The target is a DUF503 domain-containing protein from Planctomycetota: MVVGILRIKLLLRGCHSLKEKRRILRSLKDQIRGKFGVSVAETDSQDSWQTAEIGVAVVGSESPFVYDVLTTISNFTRLFRGAEVCDCRTEVVEPEPD

The starting binder is a 124-residue nanobody: QVQLVESGGGLVQAGGSLRLSCAASGRTSSLKAMGWFRRAPGKEREFVATISFVLDIPFYTDSVKGRFTISRDHAKNTVSLQMNSLRPEDTAVYYCAAARSMYYFDLEENYDYWGQGTRVTVSA

The predicted pose of the binder on its target:
């Protein structure tokens, strides 16, 4: 069993309020969940409406496939209108058995 | 080694439709994505659409969203681009491209194999 983690930092260039930020991020998170069937959450606690971070988690059996899924999500997010990707960090781990 | 063979280009009036096809042969099991780039006269080659073989997810540049549809035929190792509501600015040589890795799909340097190109001309 492997767990894939993707952290994406975003710049929301046209965003002028926290309410607008929430709308943009809800749209992005809903699309990622719907297309890829993965766990997605907003992972930053800052009150800036022009920046955001989202986290993605996926469980799989093989590391190469999990990396490919996370890379596909990165490509999708990079082409999403309303947000610009500033940074992507991918980590794939095999949890230790008890 | 992968060889890409394109077909379906031609002349069409504005508002019309064309379907491009790209057949892949050789060591196709190593491919992670296939897609299309285009070059208009006097311009740099630009990304049009790619389909990721992971979950068959399509990607499009903004100017073609809603008009173009990329699809994959698993049995024939063929990727097609259905181009509807064509405009004169869609006039270009269209190139099929294939990638062995999952890097940024809108960057042509991340594609390992290329077709010879097929000409699409959209008249006013």
């Amino acid at each position: 069993m492997v767990v894939g983690i993707l952290r994406i930092k975003l710049l929301l260039r046209g965003c002028h309020s926290l309410k607008e930020k929430r709308r943009i991020l809800r749209s992005l998170k809903d699309q990622i969940r719907g297309k890829f069937g993965v766990s997605v959450a907003e992972t930053d606690s800052q009150d800036s409406w022009q920046t955001a971070e989202i986290g993605v988690a996926v469980v799989g059996s093989e590391s190469p496939f999990v990396y490919d899924v996370l890379t596909t999500i990165s490509n999708f997010t990079r082409l999403f209108r309303g947000a610009e990707v500033c940074d992507c960090r991918t980590e794939v781990v095999e949890p230790e058995p008890d | 080694q992968v060889q890409l063979v394109e077909s379906g280009g031609g002349l069409v009036q504005a508002g019309g439709s064309l379907r491009l096809s790209c057949a892949a042969s050789g060591r196709t099991s190593s491919l992670k994505a296939m897609g299309w780039f285009r070059r208009a006269p006097g311009k740099e080659r630009e990304f049009v659409a790619t389909i990721s073989f992971v979950l068959d997810i399509p990607f499009y540049t903004d100017s073609v969203k809603g008009r173009f549809t990329i699809s994959r035929d698993h049995a024939k190792n063929t990727v097609s681009l259905q181009m509807n509501s064509l405009r004169p600015e869609d006039t270009a040589v269209y190139y099929c491209a294939a990638a062995r890795s999952m890097y940024y799909f809108d960057l042509e340097e991340n594609y390992d194999y290329w077709g010879q190109g097929t000409r699409v001309t959209v008249s006013a």

Residues are numbered sequentially along each chain, not by an antibody scheme. All structures and binding outcomes here are computed predictions, not experimental measurements.

The site is mostly helical. The binder's CDR2 lays V54, L55, I57 and F59 across a largely nonpolar patch that includes target F36, V69, F76 and L79, while its S52 hydrogen-bonds to target T72. CDR3 runs past target T71, N75 and R78. Binder K32, D62 and D106 form salt bridges with target D68, R81 and R78, respectively. Each design is made from, and compared with, the best so far, called the parent.

## Design 1: M102K

M102K is predicted to underperform the parent. In CDR3, the methionine rests against target T71 and T72; with lysine, the binder cannot be placed reliably. Partly burying a charge may be the cost, and M102 stays.

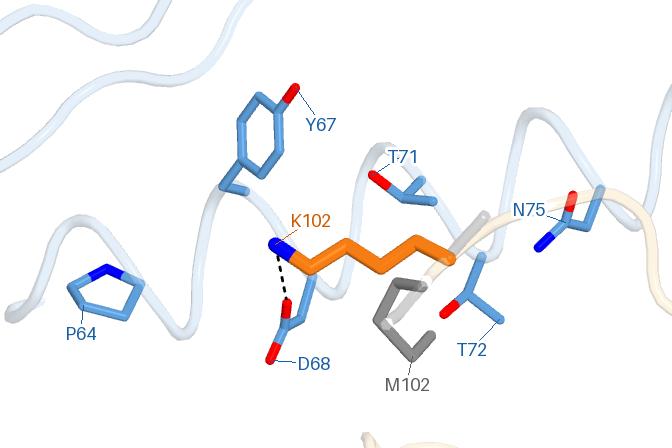
M102K, with the old side chain gray, the new one orange and target residues, including D68, T71 and T72, blue. Each close-up shows one of several predicted models, with close polar atoms joined by dashes; a bond that most other predictions lack is treated as absent in the text.

## Design 2: V54R

Should V54R be adopted, the target is expected to be held more weakly. Valine sits against target D68 and V69. Arginine could in principle pair with D68, but no dependable complex emerges, perhaps because it is too long for the space.

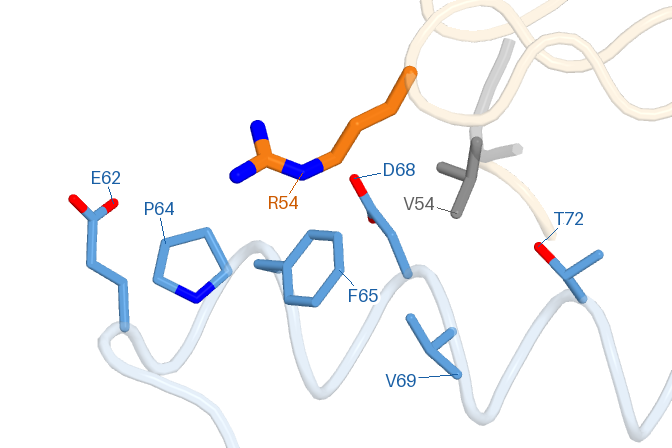
V54R beside target F65, D68, V69 and T72.

## Design 3: V54L

Modelling places V54L below the parent. Leucine keeps the nonpolar character of the valine that meets target D68 and V69, yet the binding arrangement is again uncertain. This points to size or shape as a constraint, and V54 stays.

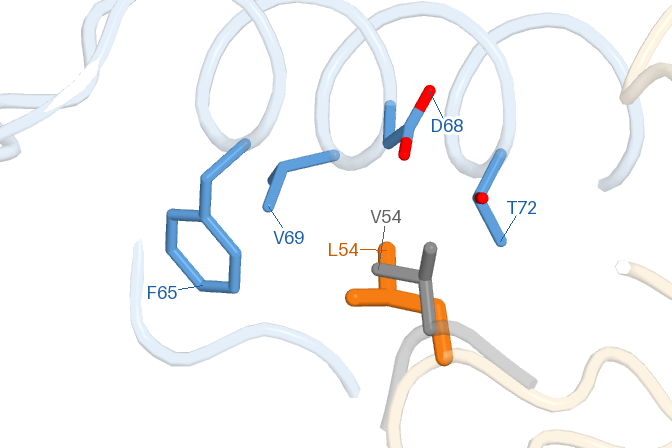
V54L with target F65, D68, V69 and T72.

## Design 4: M102L

If M102L goes ahead, the design is predicted to outperform its parent. Leucine keeps the contact with target T71 and trades T72 for D68. Its backbone gains a hydrogen bond to target N75 as binder Y103 loses one. A shorter, less flexible nonpolar side chain may seat the loop better. M102L is carried forward.

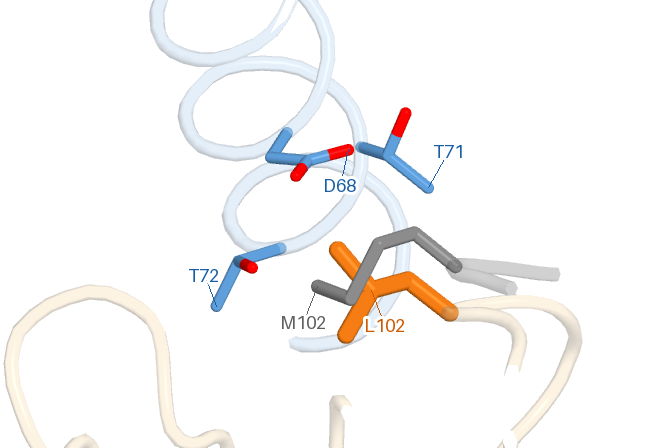
M102L near target D68, T71 and T72.

## Design 5: I57F

Think of I57F as a predicted upgrade to binding. Isoleucine touches target F36 and T72; phenylalanine keeps both and adds K35 and F76. A broad ring between two target aromatics plausibly outweighs the loss of binder F105's backbone hydrogen bond to target N75. I57F joins the parent.

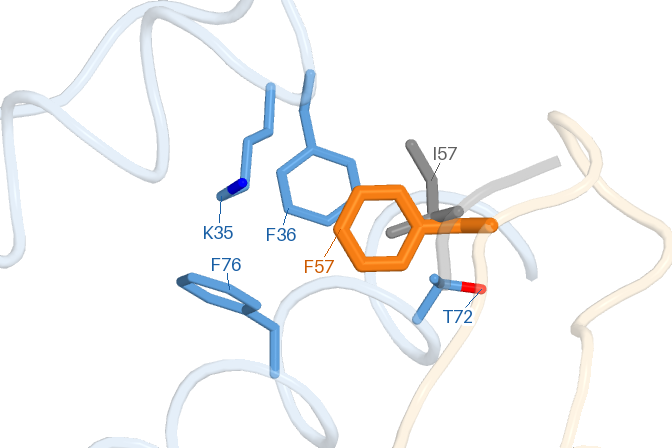
I57F among target K35, F36, T72 and F76.

## Design 6: F57L

With F57L, predicted binding weakens sharply. The ring that spans target K35, F36, T72 and F76 is gone, and no reliable placement remains. Nonpolar character alone seems insufficient here, so F57 stays.

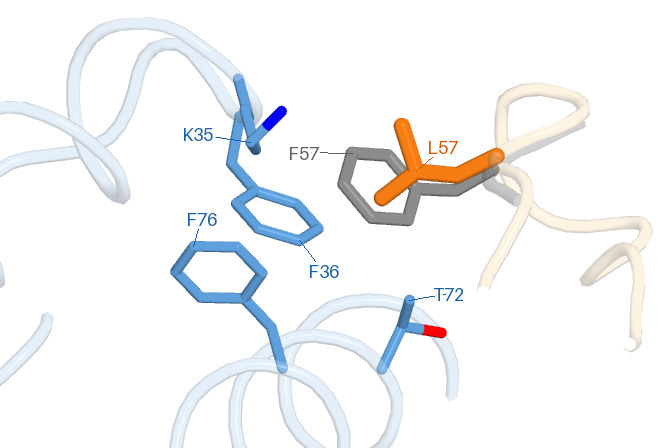
F57L with target K35, F36, T72 and F76.

## Design 7: L55M

L55M roughly matches the parent in predicted binding. Leucine only grazes target F36 and F65, whereas methionine settles against F36 and V69. Fuller contact brings no evident benefit, and L55 is retained.

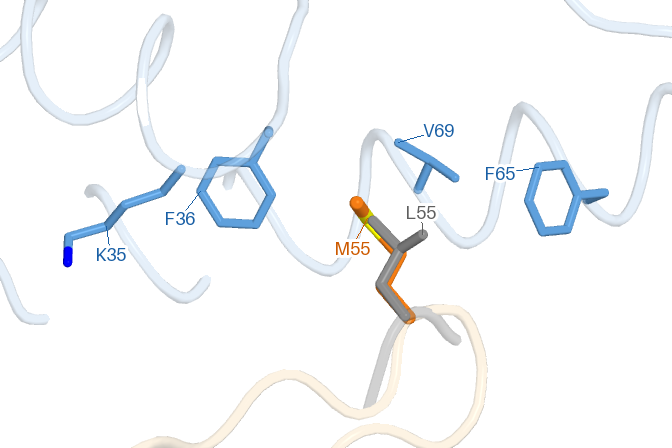
L55M beside target F36, F65 and V69.

## Design 8: L102I

Adopting L102I is expected to loosen the hold on the target. Both isomers touch target D68 and T71 and make the backbone hydrogen bond to N75, so the contacts do not explain the drop. Isoleucine's branch next to the backbone may fit less comfortably. L102 stays.

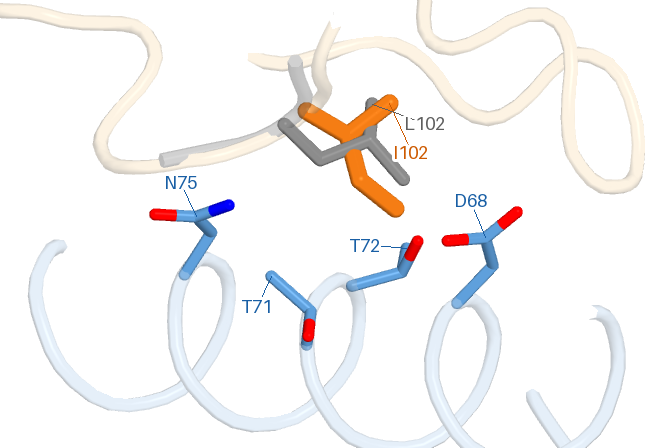
L102I with target D68, T71, T72 and N75.

## Design 9: V54K

The prediction puts V54K far below the parent. Valine now nestles against target F65, D68 and V69, while lysine leaves the complex poorly defined. Arginine, leucine and lysine are all larger than valine, which suggests a tight space. V54 is kept.

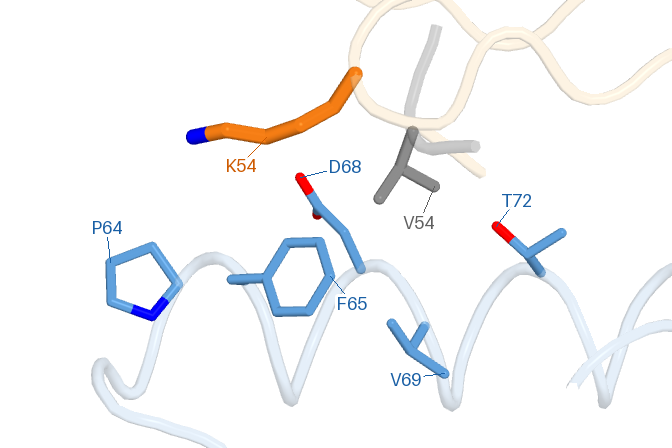
V54K near target F65, D68 and V69.

## Design 10: F105V

If F105V is made, the design is predicted to surpass its parent by a wide margin. Both residues lie against target N75, but valine also restores the backbone hydrogen bond to it. Shedding the bulky ring may let the CDR3 backbone approach the asparagine's amide more favorably. F105V is carried forward.

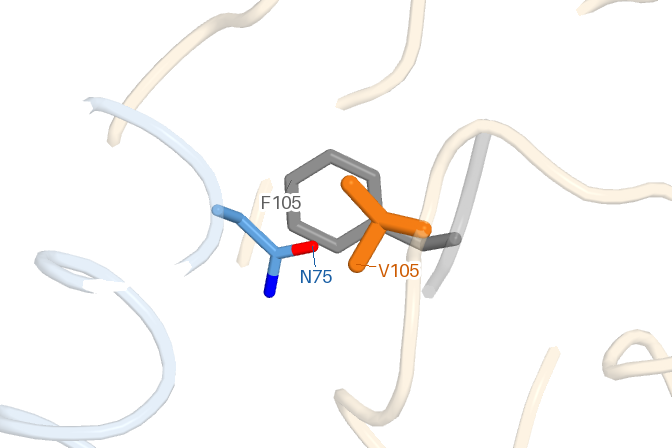
F105V beside target N75.

## Design 11: Y104N

Y104N is best read as neutral for predicted binding. Tyrosine leans on target R78; asparagine does too, adding a hydrogen bond to it and a backbone hydrogen bond to target N75. New polar bonds often only repay the cost of displacing water, which may apply here. Y104 stays.

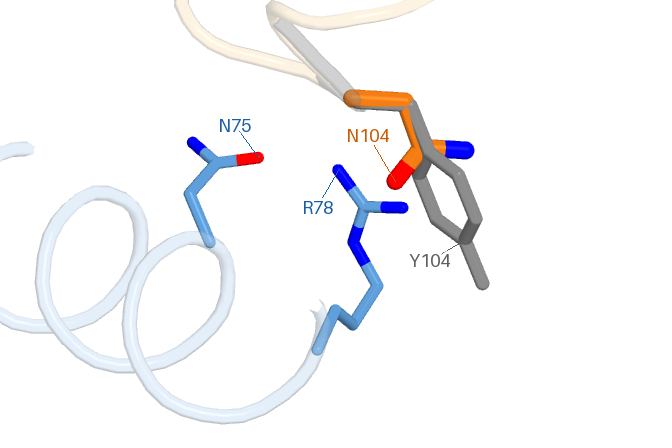
Y104N with target N75 and R78.

## Design 12: S52R

With S52R, modelled binding falls steeply. The small serine hydrogen-bonds to target T72, in the middle of the site, and the arginine version yields no trustworthy complex. There is probably no room for so large a charged group. S52 stays.

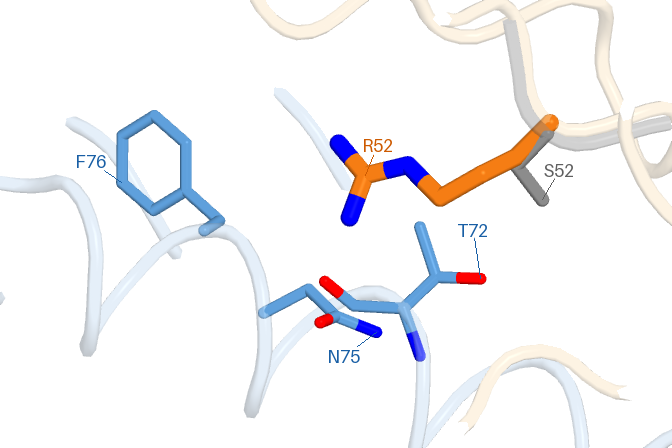
S52R laid onto the parent's pose, with target T72, N75 and F76.

## Design 13: K32D

K32D is predicted to fall far short of the parent. The CDR1 lysine lies against target D68 and forms a salt bridge with it; aspartate makes no lasting contact and probably repels D68. The binder shifts, losing its S52 hydrogen bond to target T72, V54 packing with target V69 and D62 packing with target R81. K32 is retained.

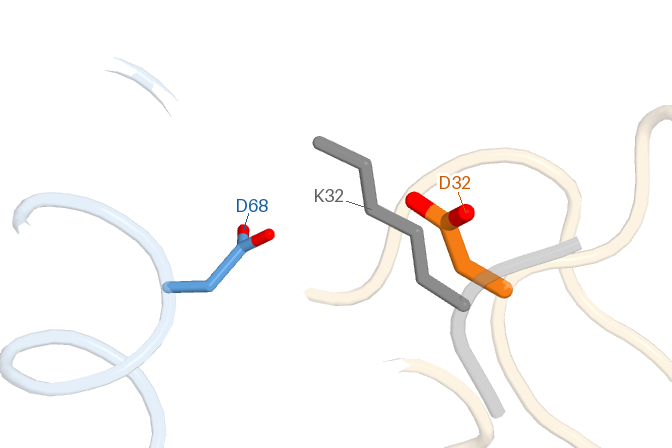
K32D beside target D68.

## Design 14: F57E

Should F57E be adopted, the predicted grip on the target weakens. Glutamate still touches target K35, F36 and T72 and gains a salt bridge to K35, but loses F76. The charge pair apparently cannot replace the ring's packing, and F57 stays.

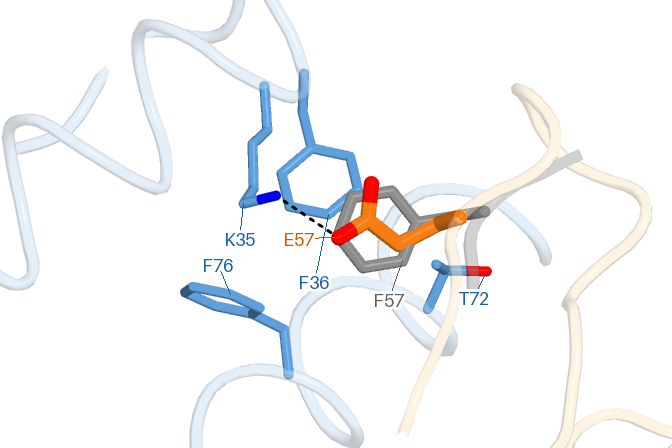
F57E among target K35, F36, T72 and F76.

## Design 15: F59Y

Modelling places F59Y about level with the parent. Tyrosine preserves the ring's contacts with target T72, N75, F76 and L79 and adds a hydrogen bond to the T72 backbone. That brings no clear advantage, so F59 remains.

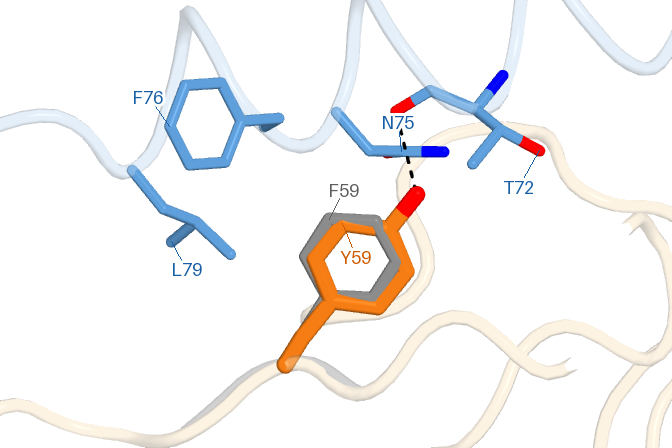
F59Y with target T72, N75, F76 and L79.

## Design 16: F59E

If F59E goes ahead, the design is expected to bind about as well as its parent. Glutamate keeps packing with target F76 and L79, gives up T72 and N75, and hydrogen-bonds to the F76 backbone. Binder S52 loses its bond to target T72, and a backbone bond to target N75 passes from binder V105 to Y104. These changes may offset one another. The parent stands.

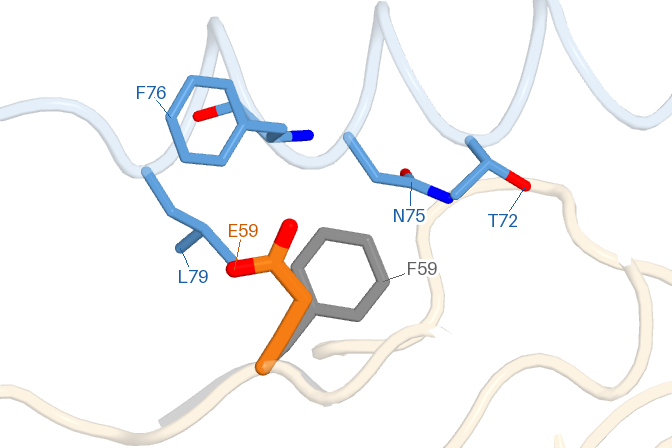
F59E near target T72, N75, F76 and L79.

## What the target wants

The best design, M102L+I57F+F105V, is predicted to bind far better than the start, with a confidently modelled interface: QVQLVESGGGLVQAGGSLRLSCAASGRTSSLKAMGWFRRAPGKEREFVATISFVLDFPFYTDSVKGRFTISRDHAKNTVSLQMNSLRPEDTAVYYCAAARSLYYVDLEENYDYWGQGTRVTVSA

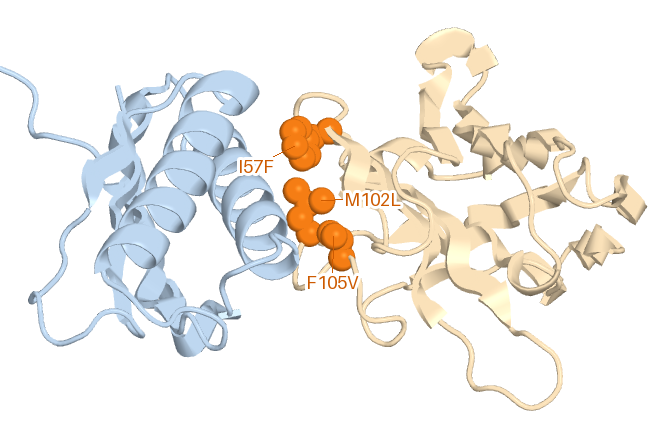
The whole final complex, with the target pale blue, the binder pale orange and side chains that differ from the start as orange spheres.

In the binder's CDR2, the predictions favor an aromatic ring at 57 against target F36 and F76, a compact valine at 54 and a small serine at 52. In CDR1, they favor a positive charge at 32, facing target D68. In CDR3, they favor leucine at 102 and valine at 105, both with backbones bonded to target N75. Binder D62 and D106 keep their salt bridges to target R81 and R78, though no edit tests their worth.

Binder positions 55, 59 and 104 tolerate the edits tried, but added contacts there bring no predicted gain. The predictions argue against larger side chains at binder 52 or 54, an acid at 32, lysine or isoleucine at 102, and removing the ring at 57.